A tyrosine on one of the target's helices, with other aromatic and aliphatic side chains nearby, gave this site its character. The target was a gluconate 2-dehydrogenase subunit 3 family protein from Chloroflexota, and the binder an 81-residue minibinder.

Target sequence: MTARNRVFTNLQRDLLTSVLNRLIPAEGQLPGAGDLGLVTFLETVIEGEAQLNRLFNAGLAQIEIAAGNRDSSGFQALTDAGKDAALKEVEASHPQFFDALVLQTYNGYYTNPSVFQLIGYGERPTQVTNGSLELLDESLLEQQKQRAPFWRRS

Starting binder: SKMRPVYQVVVYDENGEAQYLVRGRNQERLKRKMKLFMPGLDDERLSNLVAFLIKQADKSEIFKPPSPEIVIEIELLMEPD

The two are predicted to dock like this:
């Protein structure tokens, strides 16, 4: 018994995990986007959105085509440089897909609670950088708080 | 006085309340401002995020996020000198 239709196959999830780790690789304490499990976030975003679903399924196929032209064993067999080359090809040839992929990856990653804590959200630091003091613009923030977010008005 | 373009970044929490707001007239200034609330992000990742946000703002596209989670919004505005 299935709770819902799957958006991506297991092979597509494995591919997408590898792709996400090239879009945002692990660095220091910060995980890669694929290692963070953002494939599940992407499935949630496109579930019930038929146009996005078609765009992503076609785009993943284009990634495998670009990768296969470089190594017949596919994307995950490529070096990191090869993976990046395949992704740059798809960015150039299928910009609508690639822009949507990057947009959703960045939205999922930089709003993830674990990442949120690691990068220092939730504190309001005053920092001295290169001998100067940098401050948040508190007066403009108060003005912005009085406005409804644009996405709630629709 | 003259009007100049400026990028504004706002971070909203899960209740839709704005938590952080910074402005920068170019990529380098915006990056420095964003470091104030993202001190744990290394230079390369911060540069990539800032470049991505500027690309979105330059498109002037209306974006409707899929859920009321934490949101990073960028706008290109005009401000007085």
């Amino acid at each position: 018994m299935t709770a819902r239709n799957r958006v991506f196959t297991n092979l597509q999830r494995d591919l997408l995990t590898s792709v996400l780790n090239r879009l945002i690789p692990a660095e220091g304490q910060l995980p890669g986007a694929g290692d963070l499990g953002l494939v599940t976030f992407l499935e949630t975003v496109i579930e019930g959105e038929a146009q996005l679903n078609r765009l992503f399924n076609a785009g993943l196929a284009q990634i495998e085509i670009a990768a296969g032209n470089r190594d017949s064993s596919g994307f995950q067999a490529l070096t990191d440089a090869g993976k990046d080359a395949a992704l740059k090809e798809v960015e150039a040839s299928h910009p609508q897909f690639f822009d949507a992929l990057v947009l959703q990856t960045y939205n999922g990653y930089y709003t993830n609670p674990s990442v949120f804590q690691l990068i220092g959200y939730g504190e309001r630091p005053t920092q001295v950088t290169n001998g100067s003091l940098e401050l948040l613009d508190e007066s403009l923030l108060e003005q912005q708080k009085q406005r409804a977010p644009f996405w709630r008005r629709s | 006085s003259k009007m100049r373009p400026v990028y504004q970044v706002v971070v909203y929490d899960e209740n839709g309340e704005a938590q952080y707001l910074v402005r920068g007239r170019n990529q380098e200034r915006l990056k420095r401002k964003m470091k104030l609330f993202m001190p744990g992000l290394d230079d390369e990742r911060l540069s990539n995020l800032v470049a991505f946000l500027i690309k979105q703002a330059d498109k002037s596209e209306i974006f409707k996020p899929p859920s009321p989670e934490i949101v990073i919004e960028i706008e290109l505005l005009m401000e007085p000198d």

All structures and outcomes here were computed, and none was checked by experiment.

At the start, binder L41 and L49 lay against that tyrosine, Y110, while binder F52 covered target V102, L103 and Y106. Each mutant was compared with the baseline, the best design so far, and its substitutions were kept only if predicted binding improved.

## Mutant 1

With V10T and K64R, predicted binding stayed put. Threonine, shaped like valine but more polar, gave up most of the packing on target Q144, which gained a hydrogen bond from binder Q8, perhaps in compensation. Arginine, like the lysine before it, only grazed the target near F150.

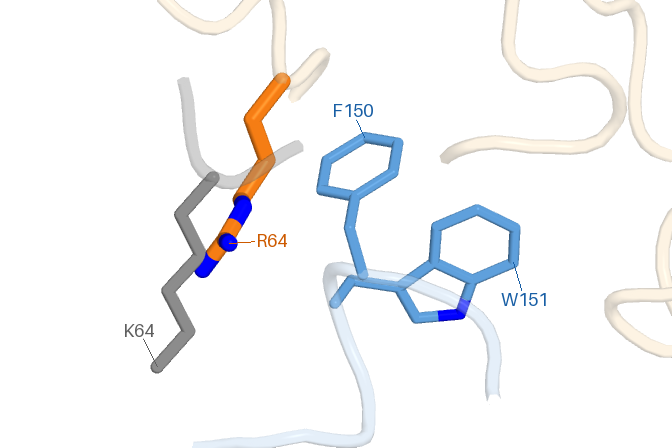
K64R beside target F150 and W151, with the old binder laid onto the new pose, the old side chain gray, the new orange and the target's residues blue. The close-ups each come from a single predicted structure, whose polar contacts are dashed; the text follows the consensus of the predictions, so the two can differ.

## Mutant 2

Once L41I and L49F went in, the baseline was matched as a predicted binder. Isoleucine kept leucine's contacts with target Y110 and I119, and phenylalanine reached target Y106 as well as Y110. Both positions stayed hydrophobic, which probably explained the tolerance.

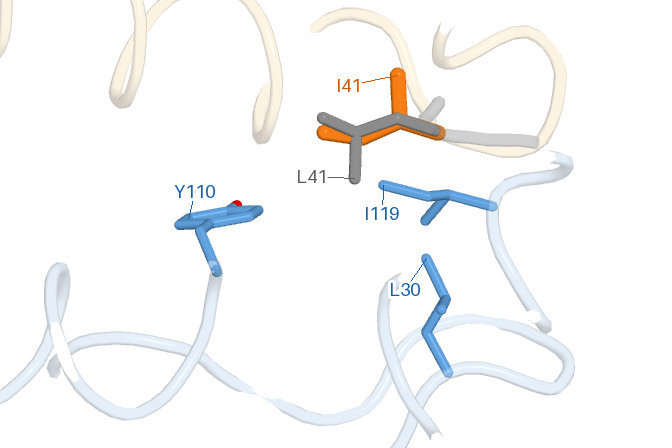
L41I among target L30, Y110 and I119.

## Mutant 3

The modelled grip of the M38E, R45N mutant loosened. Binder M38 had rested on target I119 and Y121, while binder R45 had hydrogen-bonded to target Y109 and the backbone of P25 and P31. The mutant could not be placed reliably, so either a charge in a greasy patch or the loss of arginine's reach might have been responsible.

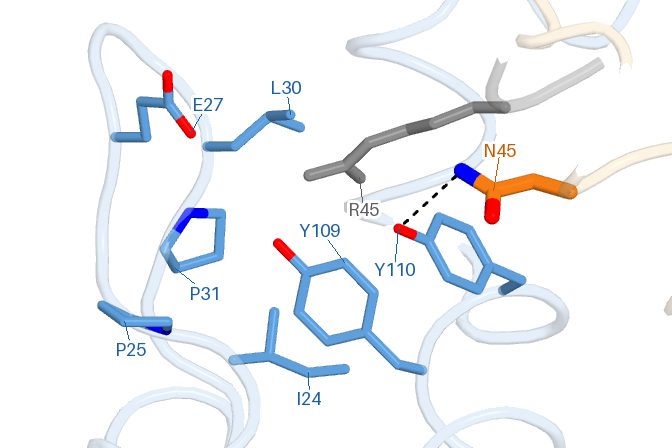
R45N with target P25, E27, P31 and Y109.

## Mutant 4

With Q19W and P66V, predicted binding held level. Tryptophan kept the backbone hydrogen bond to target R124 and spread over Y121, G122 and R124. Valine met target F41, whereas proline had only brushed target V45. Extra contact did not guarantee an advantage.

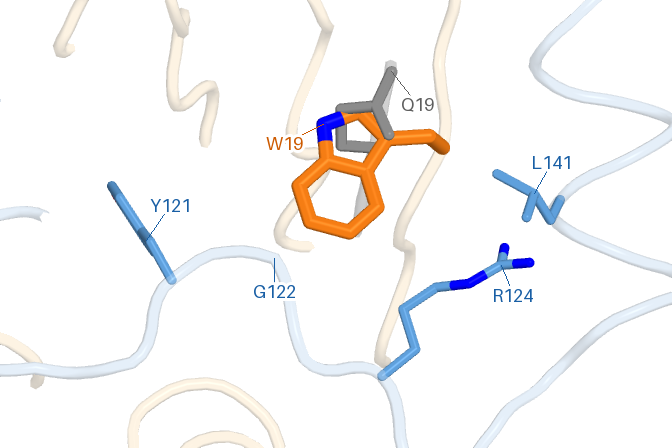
Q19W with target Y121, G122 and R124.

## Mutant 5

After E17I, Q19W and M38F, the baseline remained the better predicted binder, and the mutant had no dependable pose. Q19W had been tolerated earlier, and binder E17 had scarcely reached target K145. Suspicion therefore fell, without proof, on the rigid ring replacing flexible methionine against target I119 and Y121.

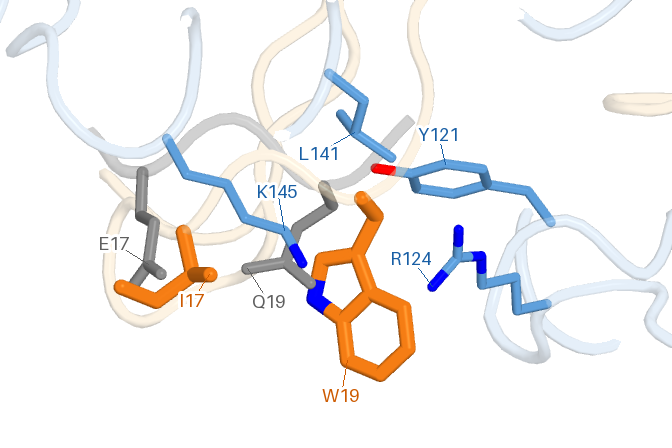
Q19W and E17I near target Y121, R124 and K145.

## Mutant 6

The computed grip of the L36D, N48I mutant neither tightened nor loosened. Aspartate traded leucine's packing on target E134, L135 and L136 for a like charge near E134, while isoleucine settled onto target Y106, possibly offsetting the cost. The binder shifted, and its K55 lost a salt bridge to target D99.

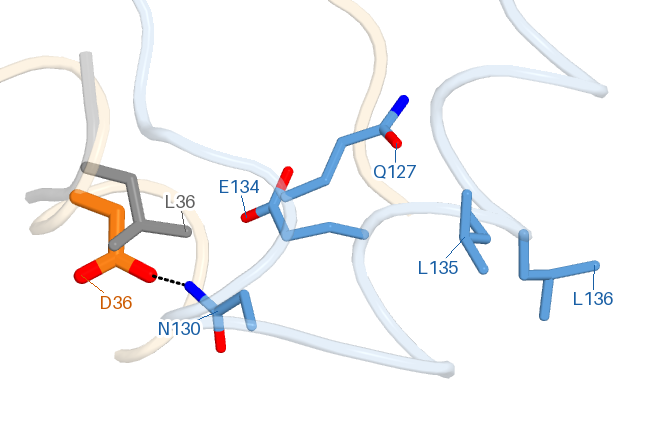
L36D beside target E134, L135 and L136.

## Mutant 7

With K35L and L49K, predicted binding went down, and no trustworthy pose emerged. Binder K35 had made no lasting contact, but L49 had leaned on target Y110. The likelier cause was the cost of burying a charged lysine there.

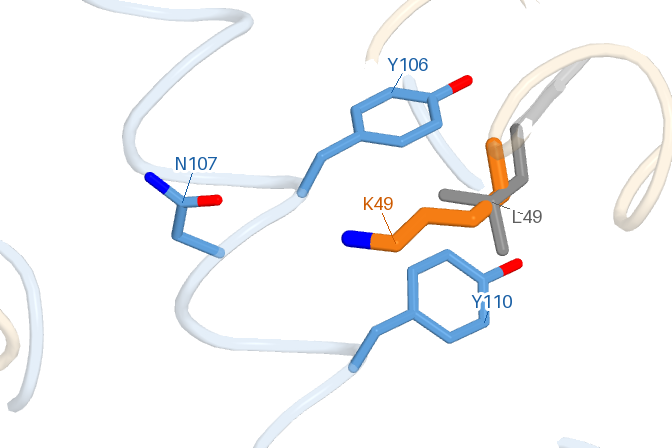
L49K with target Y106, N107 and Y110.

## Mutant 8

Against M38L and R45F, the baseline kept its predicted lead. The mutant's placement was uncertain. Leucine preserved the hydrophobic character that had faced target I119 and Y121, but phenylalanine could donate none of arginine's hydrogen bonds, a plausible source of the loss.

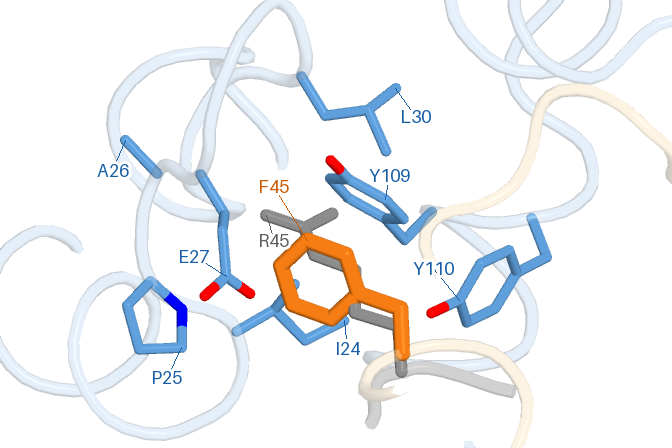
R45F with target P25, E27, L30 and Y109.

## Mutant 9

The modelled grip of the N15D, L41Y, F63N mutant weakened, leaving no reliable pose. Binder N15 had lacked a steady partner. Tyrosine may have crowded leucine's place against target Y110 and I119, or asparagine may have failed to replace the ring lying on target N107.

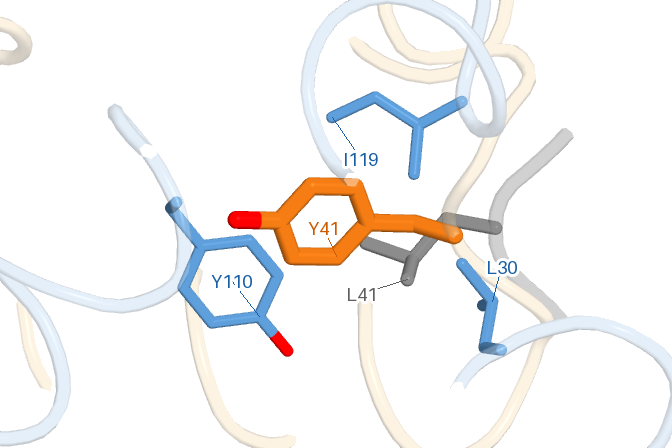
L41Y laid onto the earlier design's pose, with target L30, Y110 and I119.

## Mutant 10

With D42N and P66Q, predicted binding rose sharply. Aspartate had sat at the fringe of target E27, acid near acid. Neutral asparagine hydrogen-bonded to E27, and binder R45 gained a salt bridge to it while leaving target L30 and Y109.

Glutamine only grazed target T111, but its binder neighbours engaged: P65 packed against target N107, and S67 hydrogen-bonded to the T111 backbone. Relieved repulsion, a strand freed from proline, or both could have accounted for the gain. Both substitutions entered the baseline.

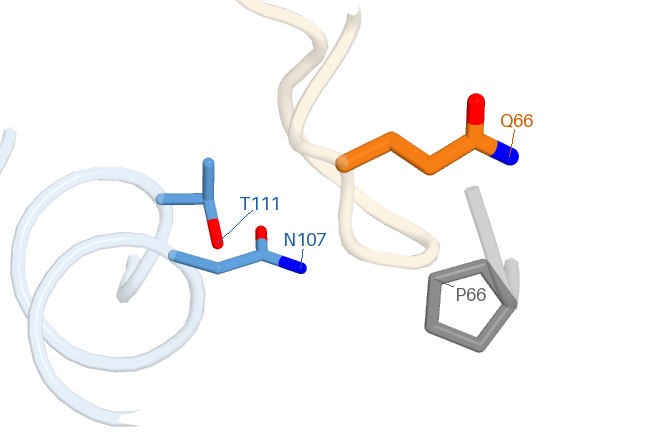
P66Q near target N107 and T111, with the old binder laid onto the new pose.

## Mutant 11

After Y20R and L21A, the baseline was still the better predicted binder. Tyrosine had lain against target Y121 and R124, whereas arginine brought a probably unfavorable positive charge beside R124. Alanine still touched target L140, and now L141 and Q144. Farther away, binder S67 lost its hold on target T111.

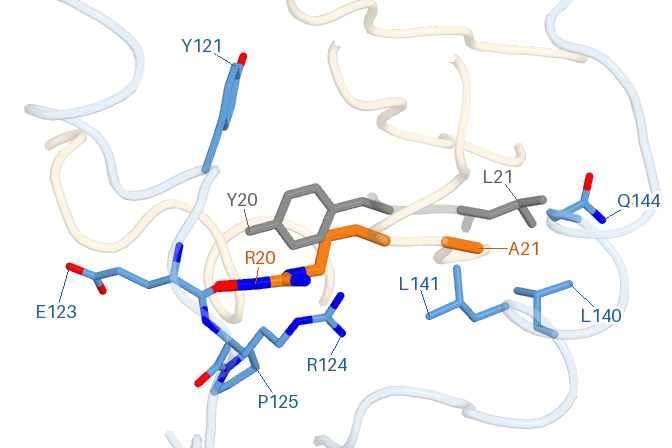
Y20R and L21A with target Y121, R124, L140 and Q144.

## Mutant 12

The computed grip of the Q66T, S67A mutant loosened. Position 66 made only glancing contact before and after. Alanine still rested on target T111 but lost serine's hydrogen bond to that backbone, suggesting that the hydroxyl mattered.

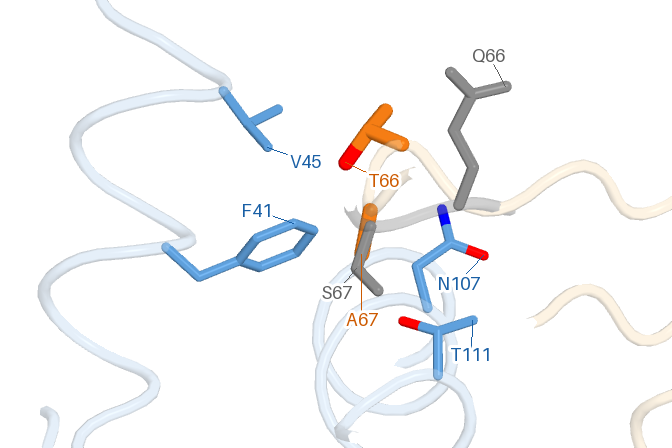
Q66T and S67A with target F41, N107 and T111.

## Mutant 13

With R23T and P39V, predicted binding fell steeply. Neither residue at position 23 had a steady contact. Valine kept proline's packing on target G120 and added a backbone hydrogen bond to I119, so local contacts did not explain the fall. The binder shifted, however, and its F63, P65 and E69 left target L103, N107 and P113, respectively. Proline may have held the loop in shape.

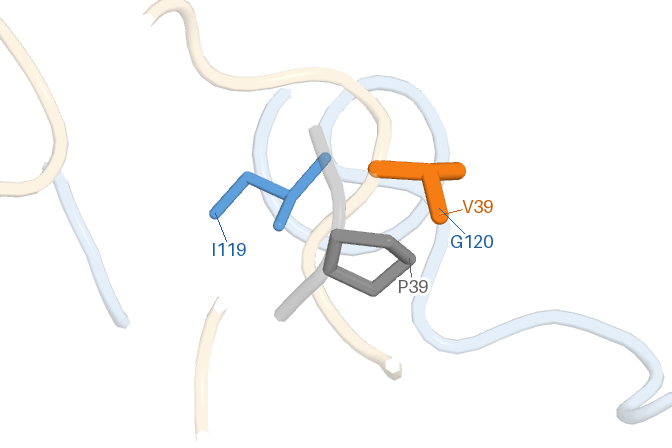
P39V beside target I119 and G120.

## Mutant 14

Once E28K, P65L and E69Q went in, the baseline was far outperformed in predicted binding. Proline had touched target N107; leucine also reached Y106, as did binder L49. Position 28 stayed out of steady contact, and position 69 stayed on target P113. Fuller hydrophobic cover of the Y106 ring was the likeliest explanation, though P65L was never tested alone. All three were carried forward.

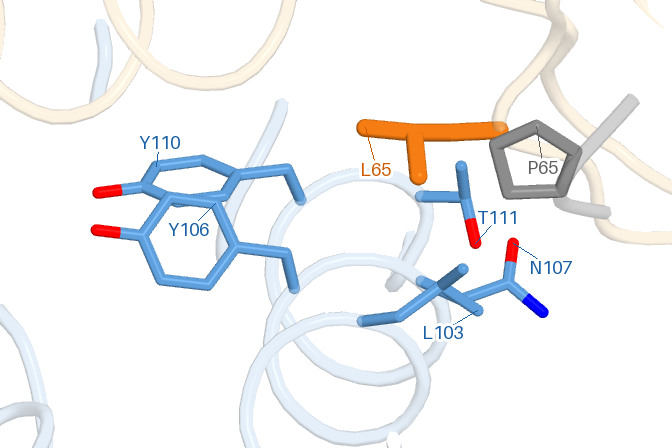
P65L with target L103, Y106, N107 and Y110.

## Mutant 15

The modelled grip of the I62V, V71T mutant was about unchanged. The smaller valine lost contact with target F150, and the more polar threonine with target W151, implying that this packing contributed little.

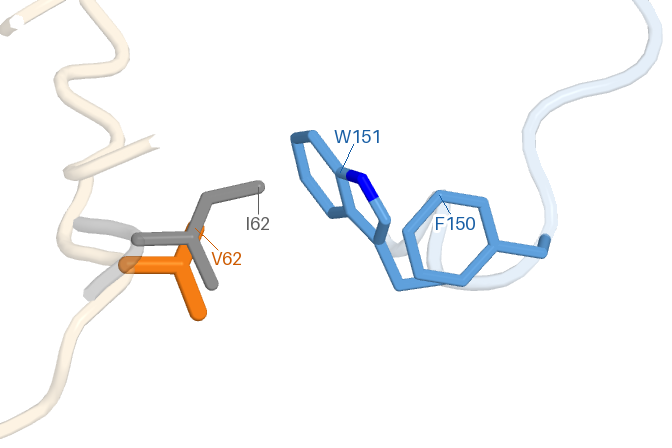
I62V near target F150 and W151.

## Mutant 16

With K28E and N42S, predicted binding went up. Position 28 returned to glutamate, still without a steady partner. Serine kept asparagine's hydrogen bond to target E27 but not its packing, and binder Y20 left target P125. The contacts did not explain the gain. Both substitutions joined the baseline.

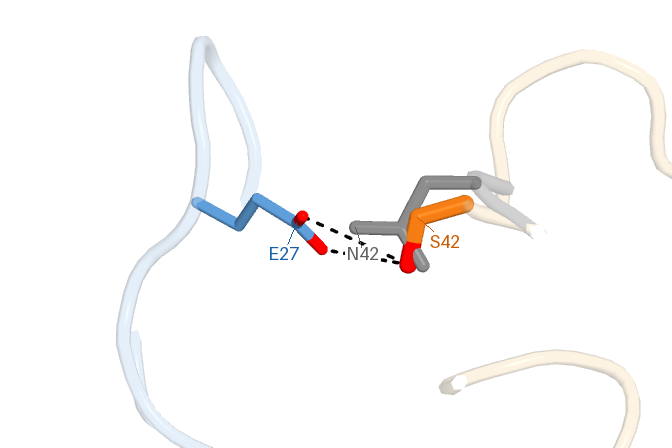
N42S beside target E27.

## Mutant 17

Against R45M and I72A, the baseline remained the stronger predicted binder. Methionine lay against target E27, L30 and Y109, but lacked arginine's salt bridge to E27 and hydrogen bond to the P25 backbone. Alanine gave up isoleucine's contact with target Y110. Either loss could have mattered.

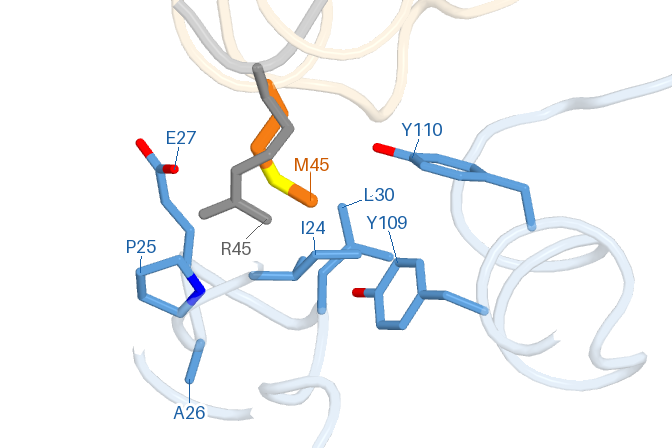
R45M with target P25, E27, L30 and Y109.

## Mutant 18

The computed grip of the R45W, N48D, I70Y mutant loosened greatly. Tryptophan packed broadly and hydrogen-bonded to target E27, but offered no countercharge. Aspartate, like asparagine, only skimmed target Y106, and tyrosine added target P113 to isoleucine's contacts while binder S67 lost its packing on target T111. The missing salt bridge and added bulk were both plausible causes.

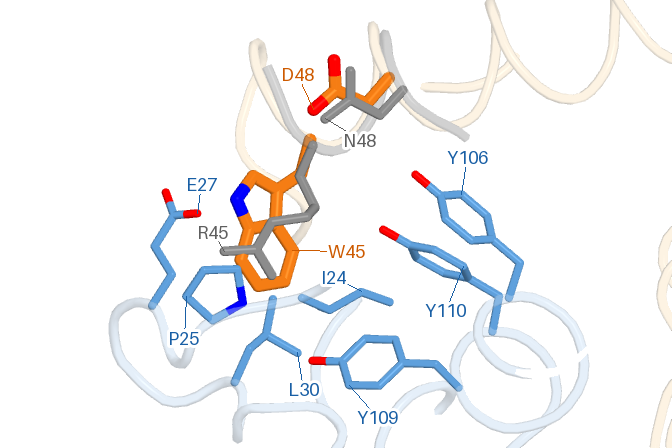
R45W and N48D with target P25, E27, Y106 and Y109.

## Mutant 19

With R29L and I70V, predicted binding stayed put. Position 29 had no steady contact in either form. Valine kept isoleucine's packing on target T111 and F116 and also met Y121, so a smaller branched side chain apparently sufficed.

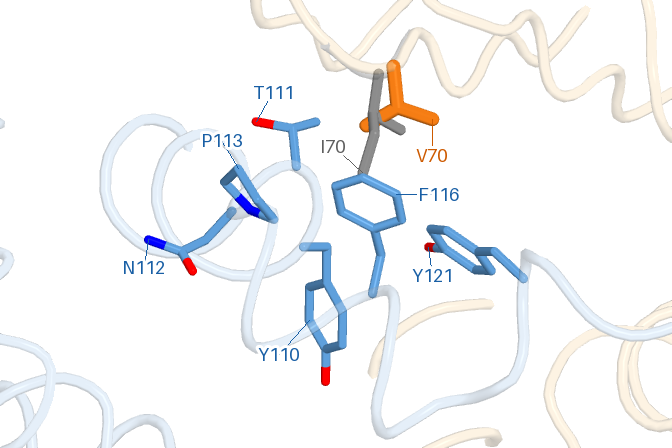
I70V among target T111, F116 and Y121.

## The resulting design

Mutant 16 ranked best overall and was predicted to bind far better than the start, from which it differed by D42S, P65L, P66Q and E69Q.

Final binder: SKMRPVYQVVVYDENGEAQYLVRGRNQERLKRKMKLFMPGLSDERLSNLVAFLIKQADKSEIFKLQSPQIVIEIELLMEPD

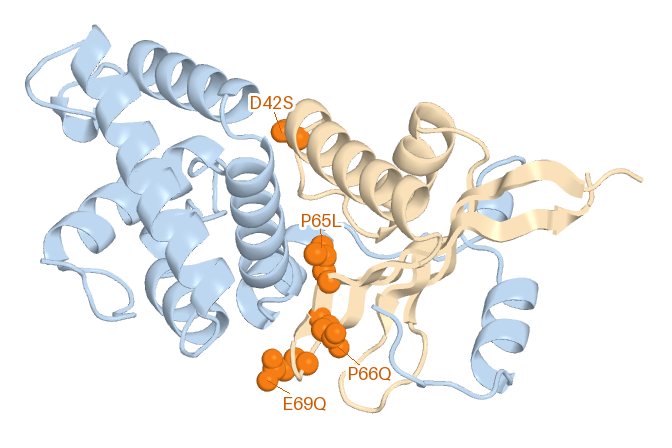
The whole final complex, with the target pale blue, the binder pale orange and side chains that differ from the start as orange spheres.

## What the target wanted

The predictions favored hydrophobic cover of the target's aromatic patch: binder L41, L49 and I72 on target Y110, binder L49, F52 and L65 on target Y106, and binder M38 and I70 on target F116. Isoleucine at 41, phenylalanine at 49 and valine at 70 were tolerated.

Around that patch, they favored binder R45 and a small, neutral hydrogen-bonding residue at 42, both facing target E27, along with binder S67 against the backbone of target T111. Binder Q8 and Y12 hydrogen-bonded to target Q144, while binder K55 and E75 paired with target D99 and R147. Proline was preferred at binder position 39, but not at 65 or 66.

Because substitutions always came in groups, the warnings remained inferences. The predictions argued against replacing binder R45 or M38, trimming S67 or I72 to alanine, and placing a bulky ring at 41, an acid at 42, or a positive charge at 20 or 49.